Engineer: How does a small helical binder grip a patch where exposed aromatic and aliphatic side chains sit among polar and charged ones? That is the problem on this DUF4180 domain-containing protein from Cytophagales.

The target sequence is MQVVLDSANINICYDPARKRLYQTWKGYLSVEEFIIAIDISLEYFRKHDINSILSDTTDQAVLAKEGSDYAARVTQEMVKLGLEKIAFVMPKSFFAKLAVEDYTRNTHGRMVGHFSTREEADNWLDKIN

The starting minibinder is SALDELFDEAEDYEPSPFSEEELAAKFAKMKVDFMGMGFDEKVEYLVENLGMPESLAEKLIDLFEDEGLSDEEMVDGTMDFVMYKLNQ

Predicted structure:
């Protein structure tokens, strides 16, 4: 597993064996910080063989809708690059949950899964193929 | 969308006159005061106690009601929203 980004509010790791990005979001992120993290994730899709994302939003705070809209648009590009499934570990925050739900509505529902734990999310993503 | 309208309306809201300690005390009191209030009472409460513009408070409570939140959940959601604005 390779560290792609590690900051106070975002950690991104790449597992080449699973063809997976792991995103962990914590606390408050500005829209700018969120967009940068999404762009770094997209860059990894362009350079590596990746087919799944685990996005852990458990401790994510409020994010402005501009951020979730951007993520949905970038997801369309990631699908062209091989993305098959995205698993969310769901947030406790009401507004963060709405952002994930809004993202899910703007994406093909079969490719998005919502889970209570990272283990459940990983197991679901392991069923690719 | 309702969420787009909320964040557009929130652009000018600044909770910064209040310290984090002041806000924590306000939210503790709100957990008691908010229970059983109707829509108009909740809106007035947010305006008077958190300095929230009336149109923003209306949109926030509307969103909470549309999503079926309990009064306690509305307090938690308000706290999340105000703390988000404080940290911008």
């Amino acid at each position: 597993m390779q560290v792609v980004l590690d900051s106070a509010n975002i950690n991104i790791c790449y597992d080449p064996a699973r063809k997976r990005l792991y995103q962990t979001w914590k606390g408050y992120l500005s829209v700018e910080e969120f967009i940068i993290a999404i762009d770094i994730s997209l860059e990894y899709f362009r350079k590596h063989d990746i087919n799944s994302i685990l996005s852990d939003t458990t401790d994510q705070a409020v994010l402005a809708k501009e951020g979730s809209d951007y993520a949905a648009r970038v997801t369309q590009e990631m699908v062209k690059l091989g993305l098959e499934k995205i698993a969310f570990v769901m947030p406790k925050s009401f507004f963060a949950k709405l952002a994930v739900e809004d993202y899910t509505r703007n994406t093909h529902g079969r490719m998005v899964g919502h889970f209570s734990t990272r283990e459940e999310a990983d197991n679901w993503l392991d069923k690719i193929n | 969308s309702a969420l787009d309208e909320l964040f557009d309306e929130a652009e000018d809201y600044e909770p910064s006159p209040f310290s984090e300690e002041e806000l924590a005390a306000k939210f503790a009191k709100m957990k008691v005061d908010f229970m059983g209030m109707g829509f108009d009472e909740k809106v007035e409460y947010l305006v008077e106690n958190l300095g929230m513009p009336e149109s923003l408070a209306e949109k926030l409570i509307d969103l909470f009601e549309d999503e079926g939140l309990s009064d306690e959940e509305m307090v938690d959601g308000t706290m999340d929203f105000v703390m988000y604005k404080l940290n911008q």

Analyst: Every structure and binding outcome here is a computer prediction, with nothing measured. At the start, binder helices 1, 4 and 5 surround target F94, F95 and L98. Helix 5 also reaches target Y28 and V62, and its D80 hydrogen-bonds to target S93. Each trial is compared with the reference, the best design so far.

Engineer: What comes of E to K at position 67 with L to V at position 69?

Analyst: Predicted binding is about the same, so the start remains the reference. In helix 4, K67 keeps the packing on target F94 and L98 without the like charge near target E101. In the adjoining loop, V69 still meets F94. Easing that repulsion brings no evident gain in this pairing.

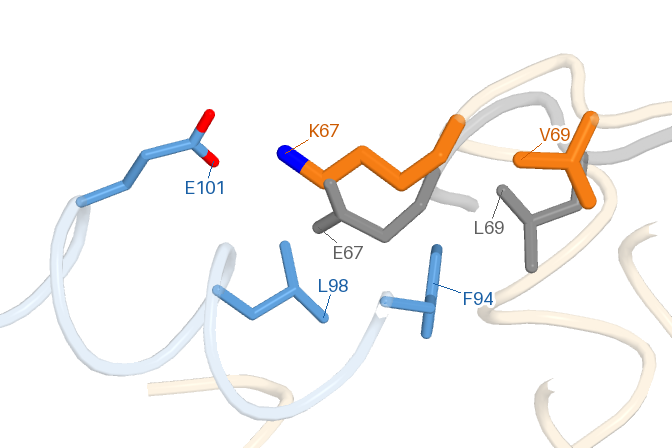
E to K at position 67 and L to V at position 69 near target F94, L98 and E101, with old side chains gray, new ones orange and target residues blue. Dashes in these pictures mark polar contacts in a single prediction; only those that persist from model to model count as bonds in the text.

Engineer: And E to D at position 67?

Analyst: Again the prediction hardly moves, and the reference stays. The shorter acid keeps target F94 but no longer approaches L98 or E101, suggesting a tolerant position.

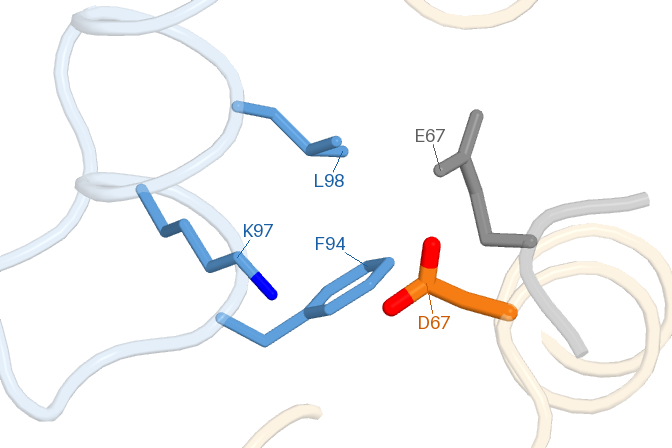
E to D at position 67, with target F94, K97 and L98.

Engineer: What about S to I at position 1, L to A at position 63 and G to Q at position 77?

Analyst: The set is computed to be neutral and is not kept. Terminal I1 only grazes the target, and A63 in helix 4 gives up target L98. In helix 5, Q77 gains packing on target S93 and F94 and a hydrogen bond to the F94 backbone. Gains and losses may cancel.

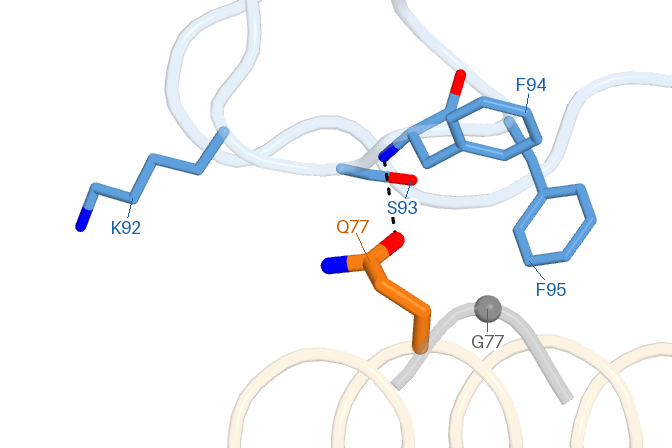
G to Q at position 77, with target S93, F94 and F95.

Engineer: How does D to S at position 80 fare?

Analyst: It is predicted to bind more weakly and is dropped. The hydrogen bond to target S93 disappears, probably because serine is too short to make it.

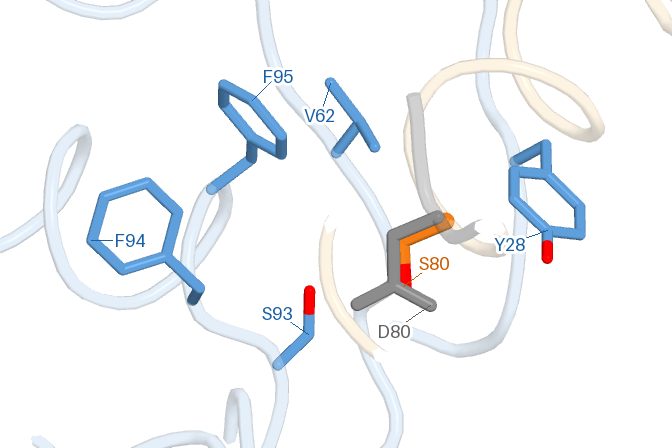
D to S at position 80, with target Y28, V62 and S93.

Engineer: And L to F at position 63?

Analyst: That is computed to be strongly unfavorable, so leucine stays. L63 rests against target F94 and L98, whereas the variant has no reliable docked arrangement. Since alanine is tolerated in combination, excess bulk is a plausible cause.

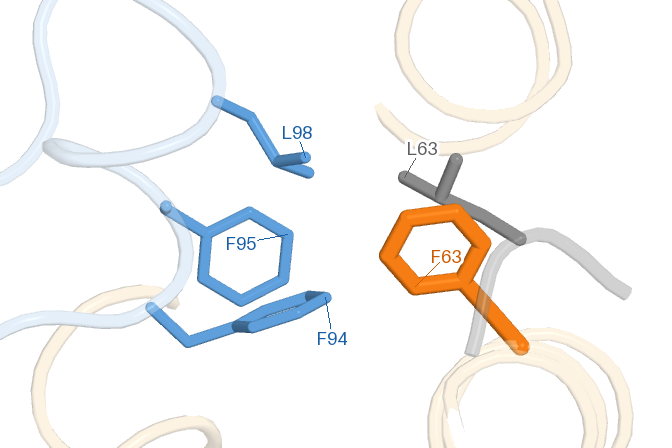
L to F at position 63, with target F94, F95 and L98.

Engineer: What does L to Y at position 60 do?

Analyst: The design is predicted to bind more weakly, leaving the reference in place. Both side chains lie against target F95 from helix 4, so the contacts don't explain the loss.

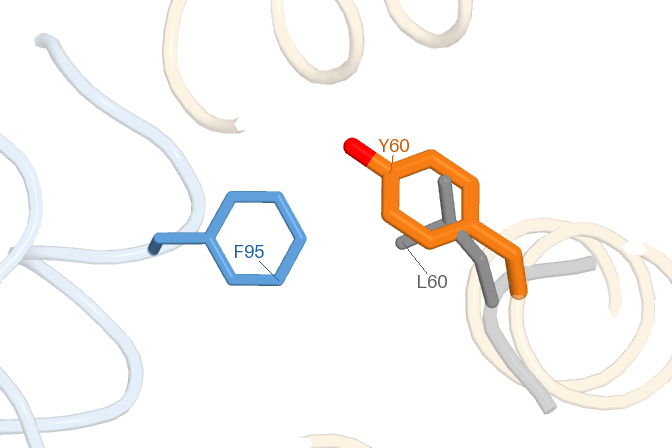
L to Y at position 60, with target F95.

Engineer: How about G to A at position 77?

Analyst: This one is predicted to bind more tightly and becomes the reference. Glycine only brushes target F95, while the added methyl group sits against F94. It likely fills a small gap, and alanine also suits a helix better.

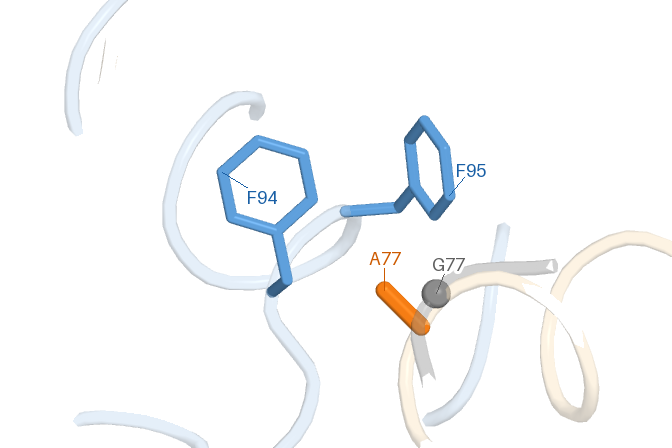
G to A at position 77, with target F94 and F95.

Engineer: What follows from L to A at position 60 with D to T at position 80?

Analyst: The pair is computed to be unfavorable and is discarded. A60 loses an already faint touch on target F95. T80 trades the hydrogen bond to target S93 for packing on A61 and F95. That echoes the serine result, though either replacement could be responsible.

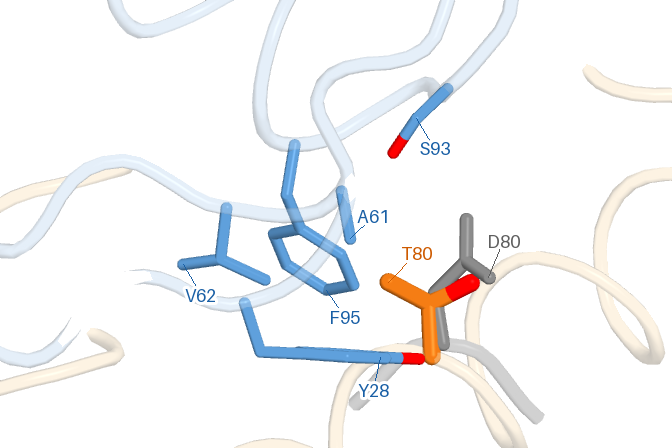
D to T at position 80, with target A61, S93 and F95.

Engineer: And F to M at position 64, D to E at position 80 and F to L at position 81?

Analyst: Together they are computed to be favorable, and all enter the reference. M64 in helix 4 keeps target F94 but releases F95, which L81 in helix 5 still contacts. E80 retains the hydrogen bond to target S93, adds one to the F94 backbone, and packs against S93 and F95. Its extra reach may help, but no replacement is isolated.

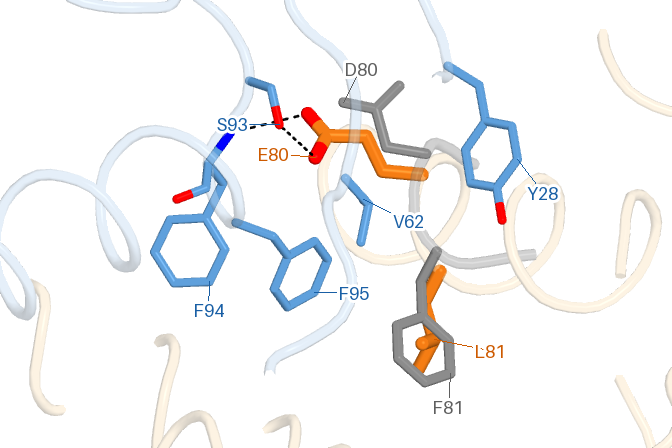
D to E at position 80 and F to L at position 81, with target S93, F94 and F95.

Engineer: What happens with L to D at position 69?

Analyst: It is predicted to bind more weakly, so L69 remains. Aspartate scarcely reaches target F94 or K97, and binder F7, L60 and L63 also lose contacts. With valine tolerated earlier, this loop position seems to prefer nonpolar side chains.

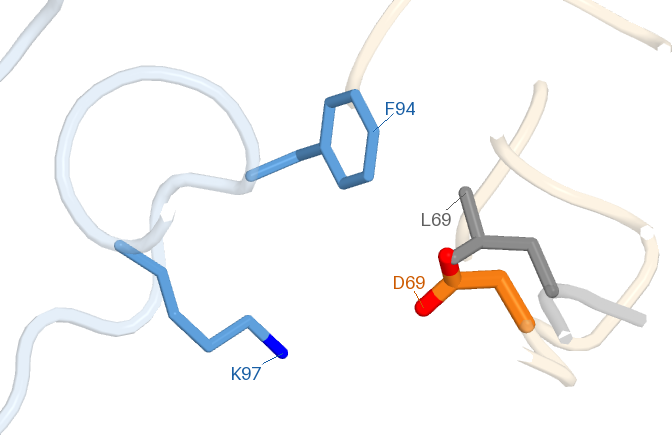
L to D at position 69, with target F94 and K97.

Engineer: What of A to I at position 24, K to A at position 26 and A to G at position 77?

Analyst: The combination is computed to be very unfavorable, and the reference holds. Positions 24 and 26, in helix 2, make no lasting target contact before or after. Glycine surrenders alanine's packing on target F94 and F95. That fits the earlier gain from alanine, although helix 2 could contribute through the fold.

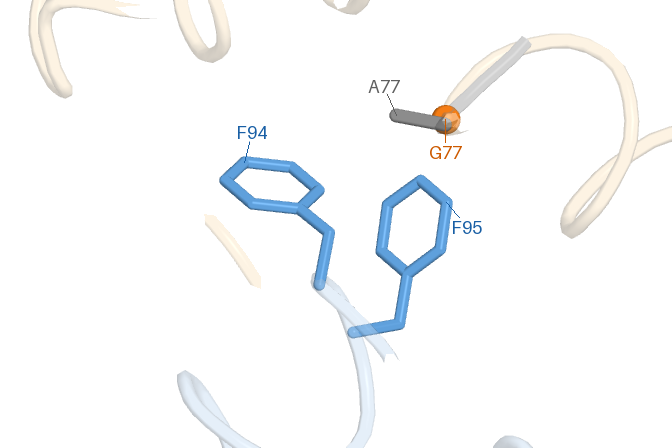
A to G at position 77, with target F94 and F95.

Engineer: And E to F at position 80?

Analyst: This design is predicted to bind much more weakly, so glutamate stays. The ring finds target Y28 but cannot replace the hydrogen bonds to S93 and the F94 backbone. Those polar groups apparently need a polar partner.

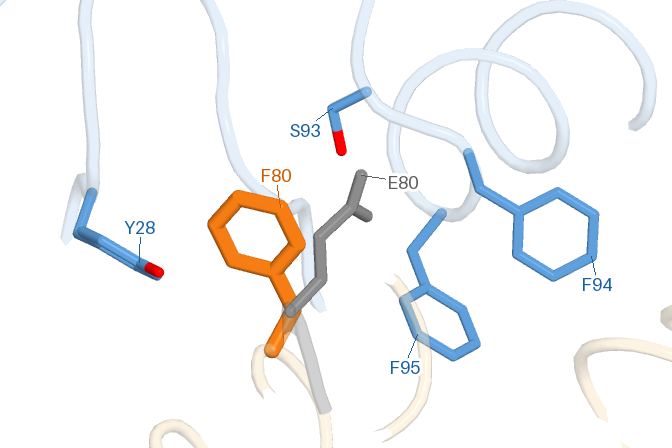
E to F at position 80, with target Y28, S93 and F94.

Engineer: How about D to R at position 4, A to S at position 77 and E to R at position 80?

Analyst: They are computed to be highly unfavorable and are set aside. No dependable complex emerges, so new contacts cannot be read. In the reference, helix 1's D4 lies against target K65, A77 meets F94, and E80 accepts hydrogen bonds. Arginine cannot accept them, which is one possible cause.

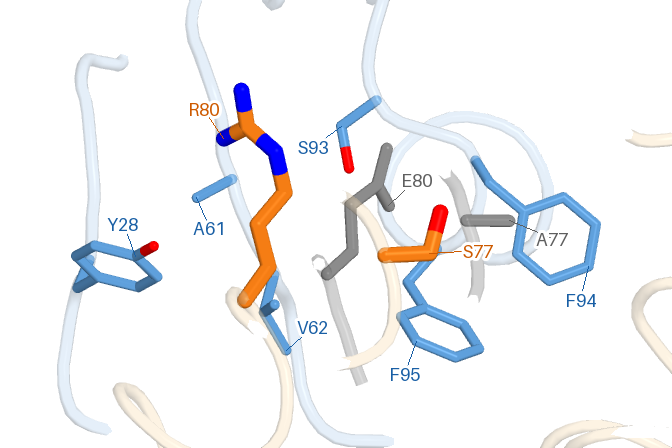
E to R at position 80 and A to S at position 77, with target S93, F94 and F95.

Engineer: What about L to F at position 3, L to E at position 6 and E to Q at position 67?

Analyst: The variant is predicted to bind far more weakly, and the reference stands. In helix 1, F3 shifts from target L98 and A99 to F95 and L98, while E6 loses F95. Q67 keeps its packing. Given position 67's tolerance, helix 1 is the likelier source.

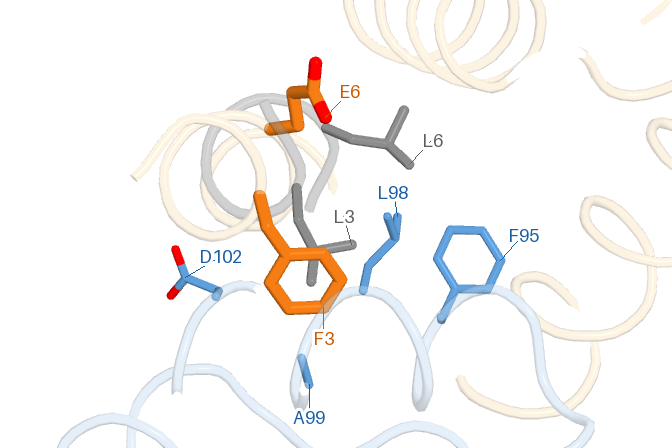
L to F at position 3 and L to E at position 6, with target F95, L98 and A99.

Engineer: And D to S at position 4 with F to W at position 7?

Analyst: Predicted binding is essentially unchanged, so neither is kept. S4 still meets target K65 and removes a like charge near D102. W7 covers target V62 and F95, just as phenylalanine does.

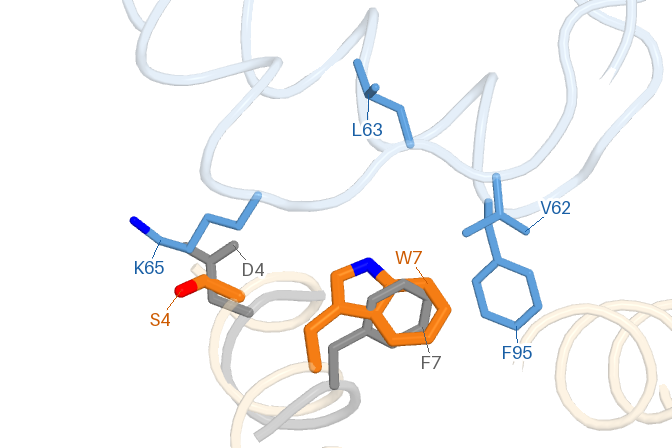
F to W at position 7 and D to S at position 4, with target V62, K65 and F95.

Engineer: What comes of L to V at position 6 with F to L at position 7?

Analyst: The pair is predicted to bind more tightly and joins the reference. Both touch the target less, with V6 skimming F95 and L7 skimming V62, L63 and K65. Meanwhile, binder E80 gains a backbone hydrogen bond with target Y28, and binder N87 packs on that ring. Smaller side chains may let helix 5 settle, though the local contacts don't explain the gain.

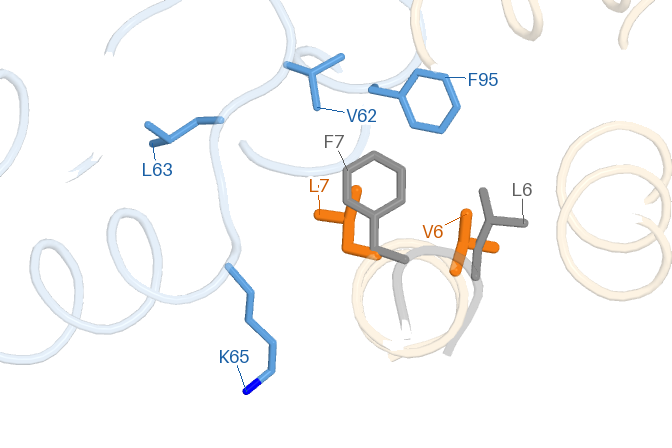
F to L at position 7 and L to V at position 6, with target V62, K65 and F95.

Engineer: And L to N at position 3, E to I at position 80 and Y to V at position 84?

Analyst: That set is computed to be strongly unfavorable and is not kept. The binder docks differently. N3 leaves target F95, L98 and A99 for F94, I80 loses the hydrogen bonds and moves to K65, L98 and A99, and V84 leaves Y28 and V62 for D102. Removing several anchors at once probably undoes the original fit.

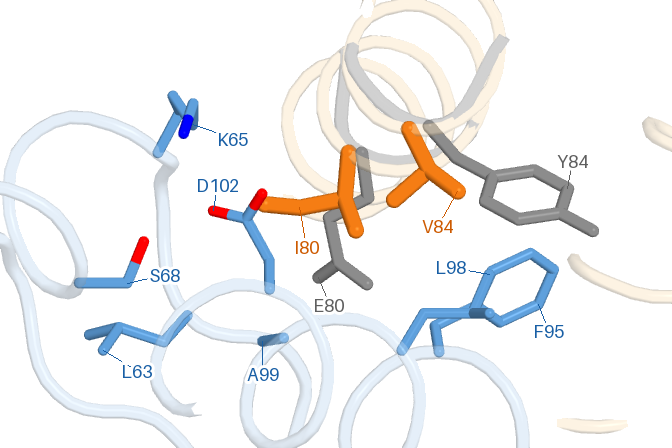
E to I at position 80 and Y to V at position 84, with the old binder overlaid on the new pose near target K65, L98, A99 and D102.

Engineer: Which design is best overall?

Analyst: The one carrying V6, L7, M64, A77, E80 and L81. It is predicted to bind much more tightly than the start, with a confidently modelled interface.

Its sequence is SALDEVLDEAEDYEPSPFSEEELAAKFAKMKVDFMGMGFDEKVEYLVENLGMPESLAEKLIDLMEDEGLSDEEMVDATMELVMYKLNQ

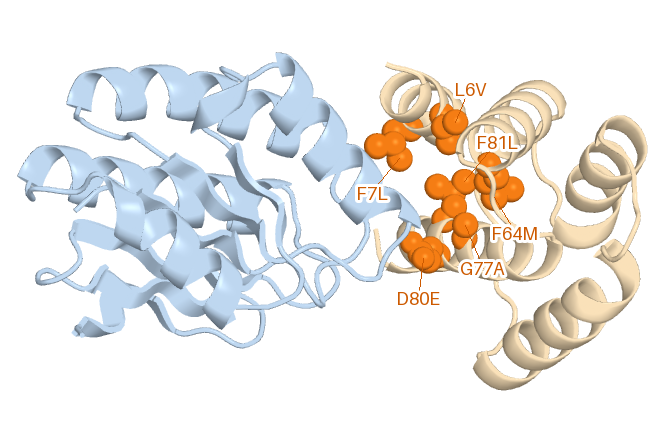
The whole final complex, with the target pale blue, the binder pale orange and side chains that differ from the start as orange spheres.

Engineer: So what does this target want?

Analyst: The predictions favor nonpolar cover for target F94, F95 and L98, supplied by binder L3, L60, L63, M64, L69 and L81, with alanine at position 77. They favor an acid at position 80, glutamate in the best design, hydrogen-bonding to target S93 and the F94 backbone. Binder Y84 covers target Y28 and V62, though it is never varied alone. Moderate aliphatic side chains suit positions 6 and 7 as a pair, and removing like charges at positions 4 and 67 shows no benefit. The predictions disfavor aromatic rings at positions 60, 63 and 80, aspartate at 69, glycine at 77, and a side chain at 80 that cannot hold target S93.